# Variants of a minibinder against phosphocarrier protein HPr

The target is the phosphocarrier protein HPr from Actinomycetaceae.

Target sequence: MYTQTARVGSEVGLHARPAALIARKAQEFETAVFVTLGDETVEATSGLMIMTLGAQYGDEVVISSEDEEAVKQVSKLVEQAITPL

Starting binder sequence: SAFFREIAKEFARKLDRGVSPEHLFRVLDIADDFLQKARGRSEAEIERHYREAKRRIQEEFPRDFPGLAQ

Backbone model:
């Protein structure tokens, strides 16, 4: 199991758009990816589950997976400020 | 609260099962409104907000979610 701490970079927190983008990236991997805030863990493939964490700007979450590349790429998205699309 | 978390997870599973890609952002917006209103509230208030959120989603996307608000 690989893990990486990521500080939430979106000023609005992990709400609908950031959560959906993270979920889409996690869905590209065959191996499960998890996001943990405090003692709450959710599957990263669900944008709604990510939103249930209530992670806000500057909070530290832990990304975990058996796939190291999934951990790296999902962590990167968590740390990015969300640009307009 | 444990009750809030269980309701939120139940909601997430139901929505993930039915949502079509083109409706995803609107469904997430409605769900986020529920999460904001229900977090930190009593169990009765959480259930009330949950019923309303389910009703709103079923009304907007009845083909994706037949029977969600029952």
């Amino acid at each position: 199991m690989y893990t990486q701490t990521a500080r939430v970079g979106s000023e609005v927190g992990l709400h609908a758009r950031p959560a959906a983008l993270i979920a889409r990236k996690a869905q590209e991997f065959e191996t499960a990816v998890f996001v943990t805030l405090g003692d709450e863990t959710v599957e990263a493939t669900s944008g709604l589950m990510i939103m249930t964490l209530g992670a806000q700007y500057g909070d530290e979450v832990v990304i975990s997976s058996e796939d190291e590349e999934a951990v790296k790429q999902v962590s990167k998205l968590v740390e990015q400020a969300i640009t307009p699309l | 609260s444990a009750f809030f978390r269980e309701i939120a997870k139940e909601f997430a599973r139901k929505l993930d099962r039915g949502v079509s890609p083109e409706h995803l952002f609107r469904v997430l917006d409605i769900a986020d409104d529920f999460l904001q209103k229900a977090r930190g509230r009593s169990e009765a208030e959480i259930e009330r907000h949950y019923r309303e959120a389910k009703r709103r989603i079923q009304e907007e996307f009845p083909r994706d979610f037949p029977g969600l608000a029952q």

Every structure and effect on binding reported here is computed, not measured.

## 1. F11->Y + A31->L

In the starting binder, which is the first reference, F11 in helix 1 grazes target L48, and A31 in helix 2 packs against it. The predicted effect of the two mutations on binding is strongly unfavorable. No reliable pose emerges. Leucine may crowd target L48, although the added tyrosine hydroxyl could also contribute.

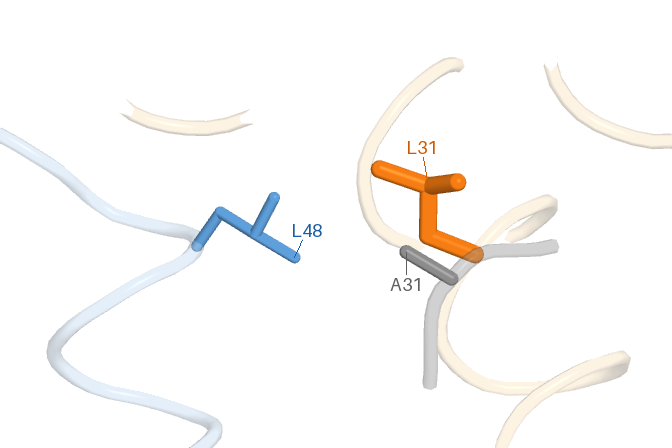
Binder A31->L beside target L48, with the old side chain in gray, the new one in orange and the target in blue. Here and below, any dashes link polar atoms that lie close in one sampled model; the text goes by what most predictions agree on, which may be fewer bonds.

## 2. L15->V + L35->E

Binder L15 in helix 1 contacts target L48, while L35 in helix 2 lies against target M51 and T52. In predicted binding, the mutations make this design far inferior to the reference. It cannot be placed on the target with confidence. Shortening one hydrophobic side chain and charging another probably leaves this largely nonpolar patch poorly covered.

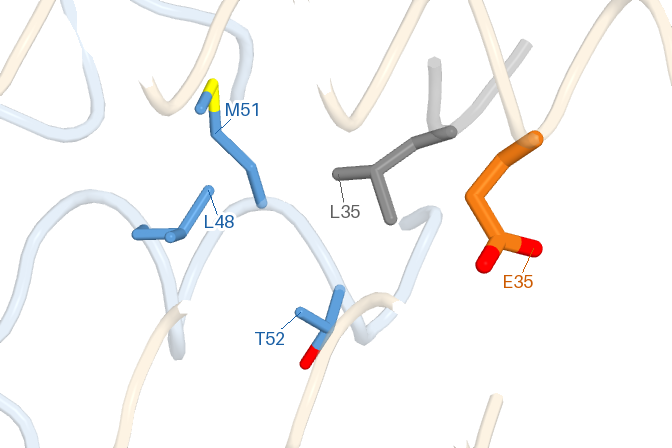
Binder L35->E, superposed on the reference pose, with target L48, M51 and T52.

## 3. L28->Y + D29->E

In helix 2, binder L28 sits among target A16, A20, L48 and M51, and D29 only brushes target A16. Carrying both mutations, the design is predicted to bind more strongly, and it becomes the reference. Y28 keeps the leucine's partners, reaches target G47 and hydrogen-bonds to its backbone. E29 remains peripheral, so the tyrosine is the likelier contributor, though neither mutation is tested alone.

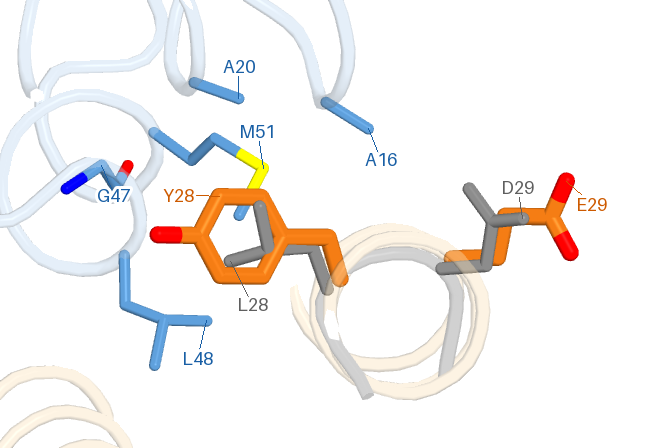
Binder L28->Y + D29->E with target A16, A20, G47, L48 and M51.

## 4. R5->K + Y28->M

Binder R5 in helix 1 rests against target E40 and forms a salt bridge with it, while Y28 holds the hydrogen bond to target G47. After mutation, the modelled interface is about as stable as before, and the reference is unchanged.

K5 keeps the salt bridge without the packing, and M28 loses the hydrogen bond and its contact with target L48. Elsewhere, binder A8, A12 and L15 lose contacts while F11 and L24 gain some, so the changes may cancel.

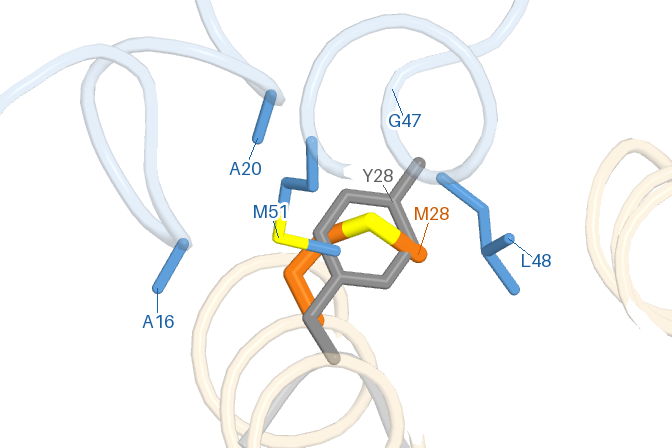
Binder Y28->M with target A16, A20, G47, L48 and M51.

## 5. Y50->L + E60->L

Binder Y50 and E60 lie in helix 3, and neither makes a persistent contact with the target. The computed effect on binding is favorable, and both mutations are carried forward. The leucines do not engage the target either, so contacts do not explain the gain. An indirect effect on the binder's helical bundle is possible.

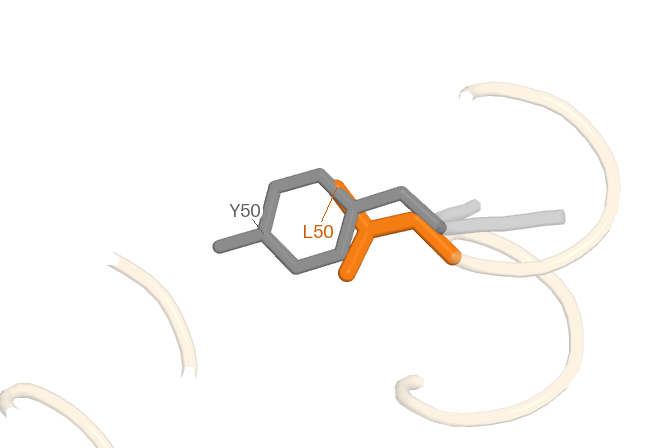
Binder Y50->L, with no target residue near enough to be drawn.

## 6. A12->Y + D16->A

In helix 1, binder A12 fits against target L48 and M49, and D16 hydrogen-bonds to target S46. The mutations are expected to make binding far inferior to that of the reference. The complex has no dependable pose. Tyrosine may be too large for the space that A12 occupies, and alanine at position 16 cannot make a side-chain hydrogen bond.

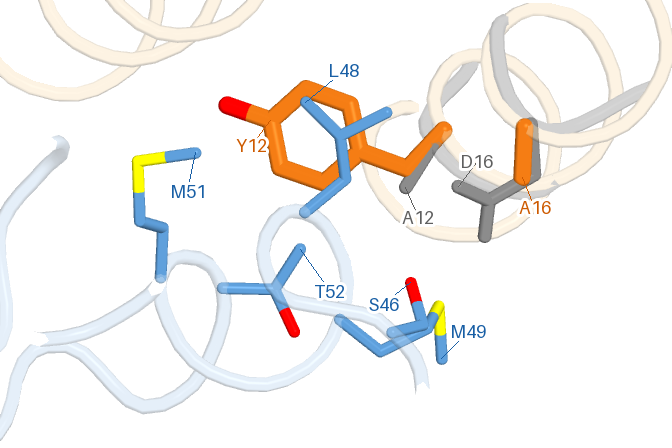
Binder A12->Y + D16->A, superposed on the reference pose, with target S46, L48, M49, M51 and T52.

## 7. L35->V

Binder L35 spans target M51 and T52. Carrying valine instead, the design is predicted to be a weaker binder than the reference. V35 touches target T52 but no longer M51, and the pose shifts. Binder K9 loses a salt bridge to target E40 and binder A8 leaves target T52, while binder F4, R5 and F11 find new contacts. The shorter, β-branched valine probably lacks the reach needed here, and it is also less suited to a helix.

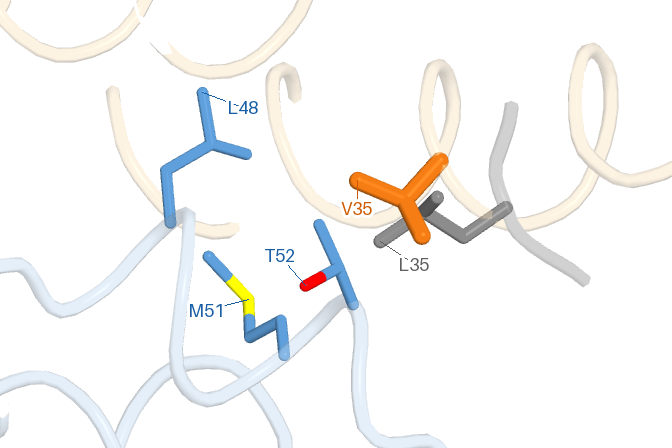
Binder L35->V with target L48, M51 and T52.

## 8. Y28->M

Binder Y28 contacts target A16, A20, G47, L48 and M51 and hydrogen-bonds to the G47 backbone. With methionine, the modelled interface is more stable, and this design becomes the reference.

M28 gives up the hydrogen bond but keeps those partners and adds target A19. Binder R13 and D16 also gain packing against target M49 and L48, respectively. A flexible nonpolar chain may fit this site better than a ring. The neutral result of design 4 could reflect either its R5->K mutation or its different helix 3.

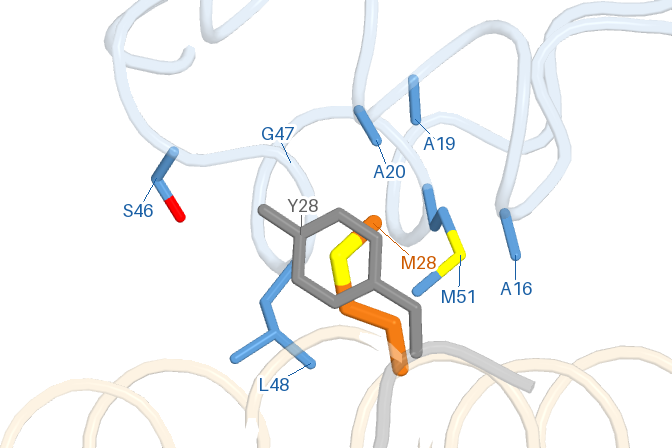
Binder Y28->M with target A16, A19, A20, S46, G47, L48 and M51.

## 9. M28->W

Binder M28 nestles among target A16, A19, A20, G47, L48 and M51. The predicted effect of tryptophan on binding is strongly unfavorable. W28 retains all these partners except A19. Binder R13 loses target M49, and binder L35 picks up target T52. Such modest changes hardly account for the size of the loss, but the rigid indole may be too bulky for a site that accepts tyrosine.

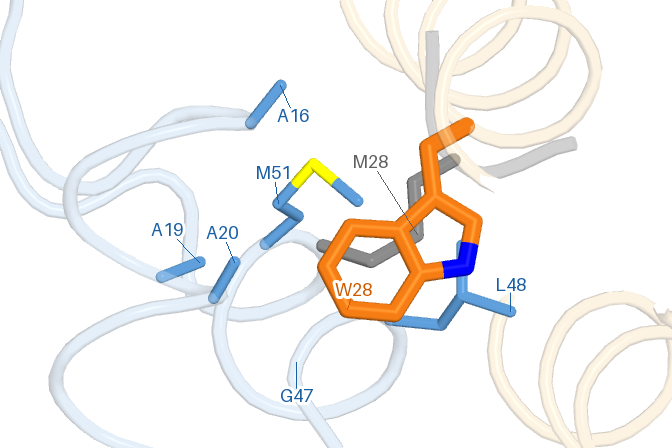
Binder M28->W with target A16, A19, A20, G47, L48 and M51.

## 10. R13->L + R39->H

Binder R13 in helix 1 leans on target M49, and loop residue R39 hydrogen-bonds to the backbone of target T52. In predicted binding, the design is on par with the reference, which is retained. L13 still contacts target M49, H39 has no lasting partner, and binder L24 gains target L48. The loop hydrogen bond appears dispensable, unless the other changes compensate for it.

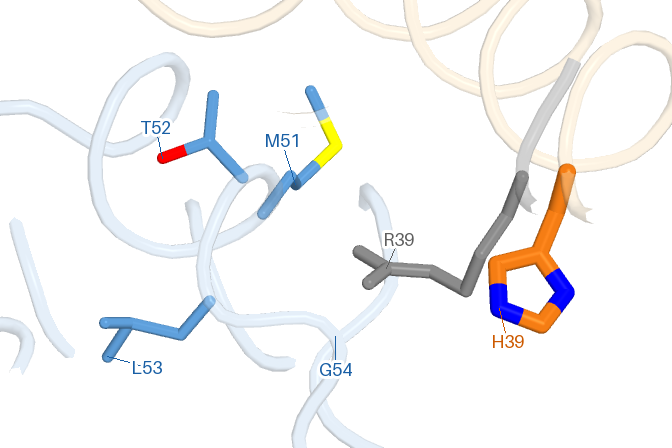
Binder R39->H with target M51, T52, L53 and G54.

## 11. R5->L + K9->F

Binder R5 and K9 in helix 1 both form salt bridges with target E40, and K9 also contacts target M49. Carrying these mutations, the design is expected to bind much more weakly than the reference.

Both salt bridges disappear: L5 merely skims target T52, while F9 keeps target M49. Binder A8, R13 and L15 lose contacts, although F11 and F25 gain some. Removing the positive charges opposite target E40 is a likely cause.

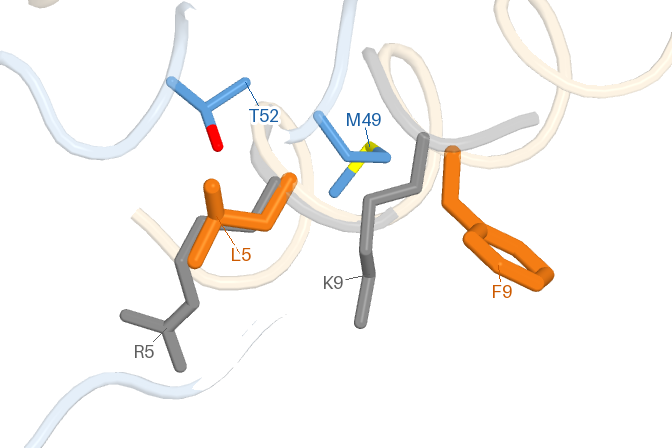
Binder R5->L + K9->F with target M49 and T52, the reference binder superposed on the new pose.

## 12. A12->Y + F25->Q

Binder A12 abuts target L48 and M49, while F25 in helix 2 covers target A16, R17 and A20. After mutation, the modelled interface is far less stable. Y12 contacts target L48, M51 and T52, binder A8 and K9 lose packing, and Q25 makes no sustained contact. Tyrosine may displace helix 1 while glutamine forfeits the aromatic packing, but their shares cannot be separated.

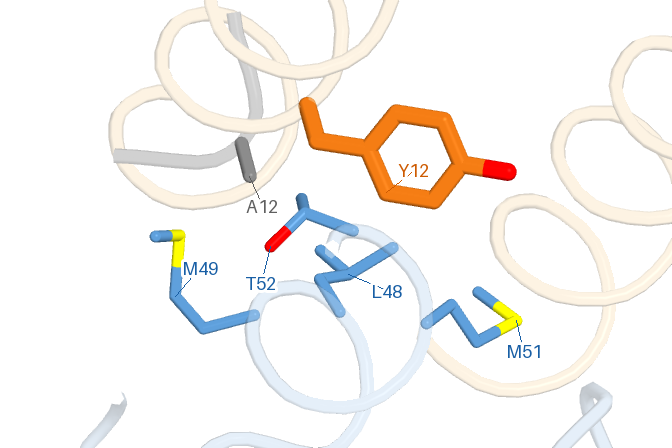
Binder A12->Y with target L48, M49, M51 and T52.

## 13. L15->P + E29->D

Binder L15 packs against target L48, and E29 makes only glancing contact with target A16. The computed effect of the pair on binding is strongly unfavorable. No trustworthy pose is obtained. Proline, which lacks a backbone amide hydrogen, probably disrupts helix 1. Aspartate is the less likely cause, since the starting binder accommodates it at position 29.

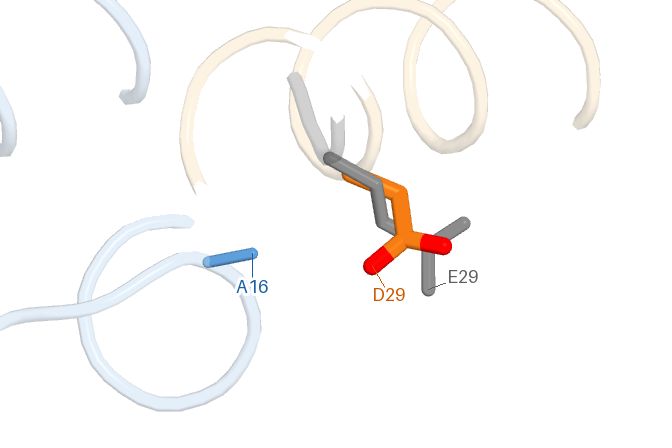
Binder E29->D beside target A16.

## 14. A12->E + D32->M

Binder A12 faces target L48 and M49, while D32 in helix 2 hydrogen-bonds to target H15 and contacts both it and target M51. The mutations leave predicted binding far inferior to that of the reference. The binding geometry is unresolved. Glutamate would press a charge against nonpolar side chains, and methionine would remove the carboxylate partner of target H15. Either could be responsible.

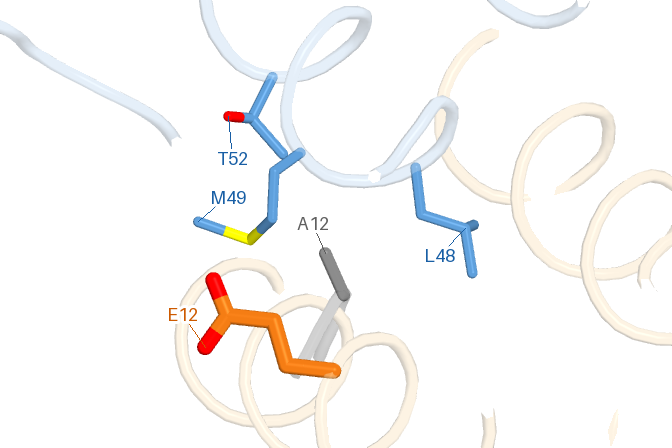
Binder A12->E, superposed on the reference pose, with target L48, M49 and T52.

## 15. F11->L

In the current reference, binder F11 has no consistent contact with the target. Carrying leucine, the design is predicted to bind about as well, and the mutation is not kept. L11 likewise stays off the target, and binder R13 loses target M49. Neither the aromatic ring nor that contact seems essential.

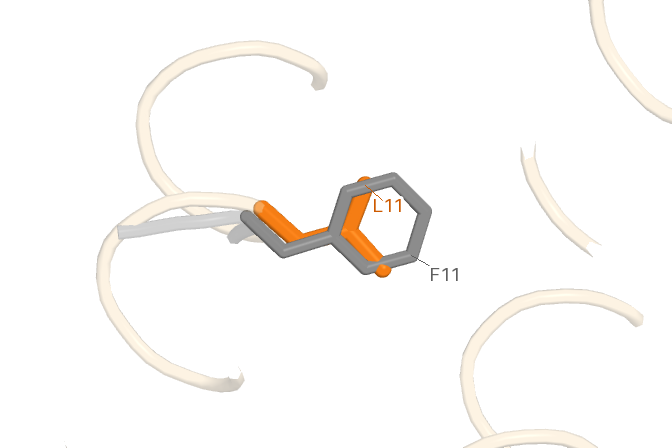
Binder F11->L, with no target residue within drawing distance.

## 16. A2->R + Q36->S

Binder A2, at the start of helix 1, has no stable partner on the target, and Q36 in helix 2 rests against target H15. After mutation, the modelled interface is roughly as stable as before, and the reference stands. R2 gains no partner, and the shorter S36 only just reaches target H15, suggesting that this packing contributes little.

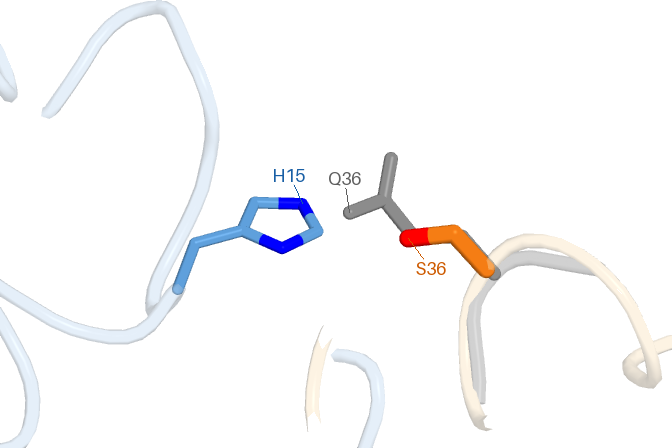
Binder Q36->S beside target H15.

## Final design and target preferences

Design 8 is the best overall, with predicted binding far better than that of the starting binder. It carries L28->M + D29->E + Y50->L + E60->L, and its interface is modelled with confidence.

Final binder sequence: SAFFREIAKEFARKLDRGVSPEHLFRVMEIADDFLQKARGRSEAEIERHLREAKRRIQELFPRDFPGLAQ

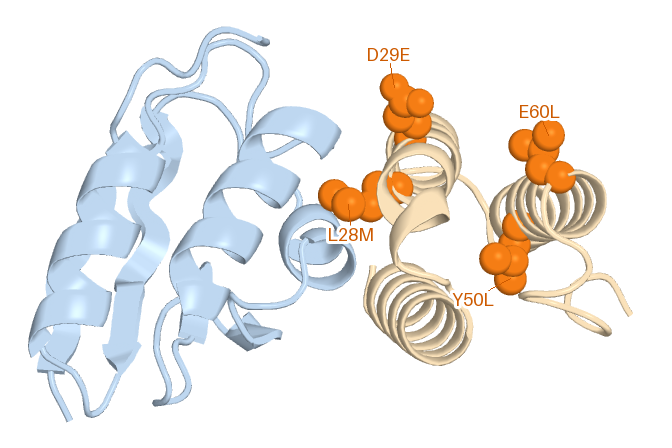
The final complex, with the target in pale blue, the binder in pale orange and side chains that differ from the start as orange spheres.

The predictions favor closely fitted nonpolar side chains over the target's helical surface formed by A16, A19, A20, L48, M49 and M51. The clearest evidence concerns binder position 28, where methionine outperforms tyrosine alone and far outperforms tryptophan, and position 35, where leucine outperforms valine. Paired mutations suggest, less directly, keeping binder A12 and A31 small and binder L15 and F25 large and hydrophobic.

Around this core, the predictions favor polar partners: positive residues at binder positions 5 and 9 for target E40, binder D16 for target S46, and binder D32 for target H15. Binder positions 2, 11, 13, 36 and 39 tolerate the substitutions tried, and the helix 3 leucines help as a pair without a steady target contact. The predictions argue against excess bulk at binder positions 12, 28 and 31, negative charge at 12 or 35, proline in helix 1, and nonpolar replacements for the polar partners of target E40, S46 and H15.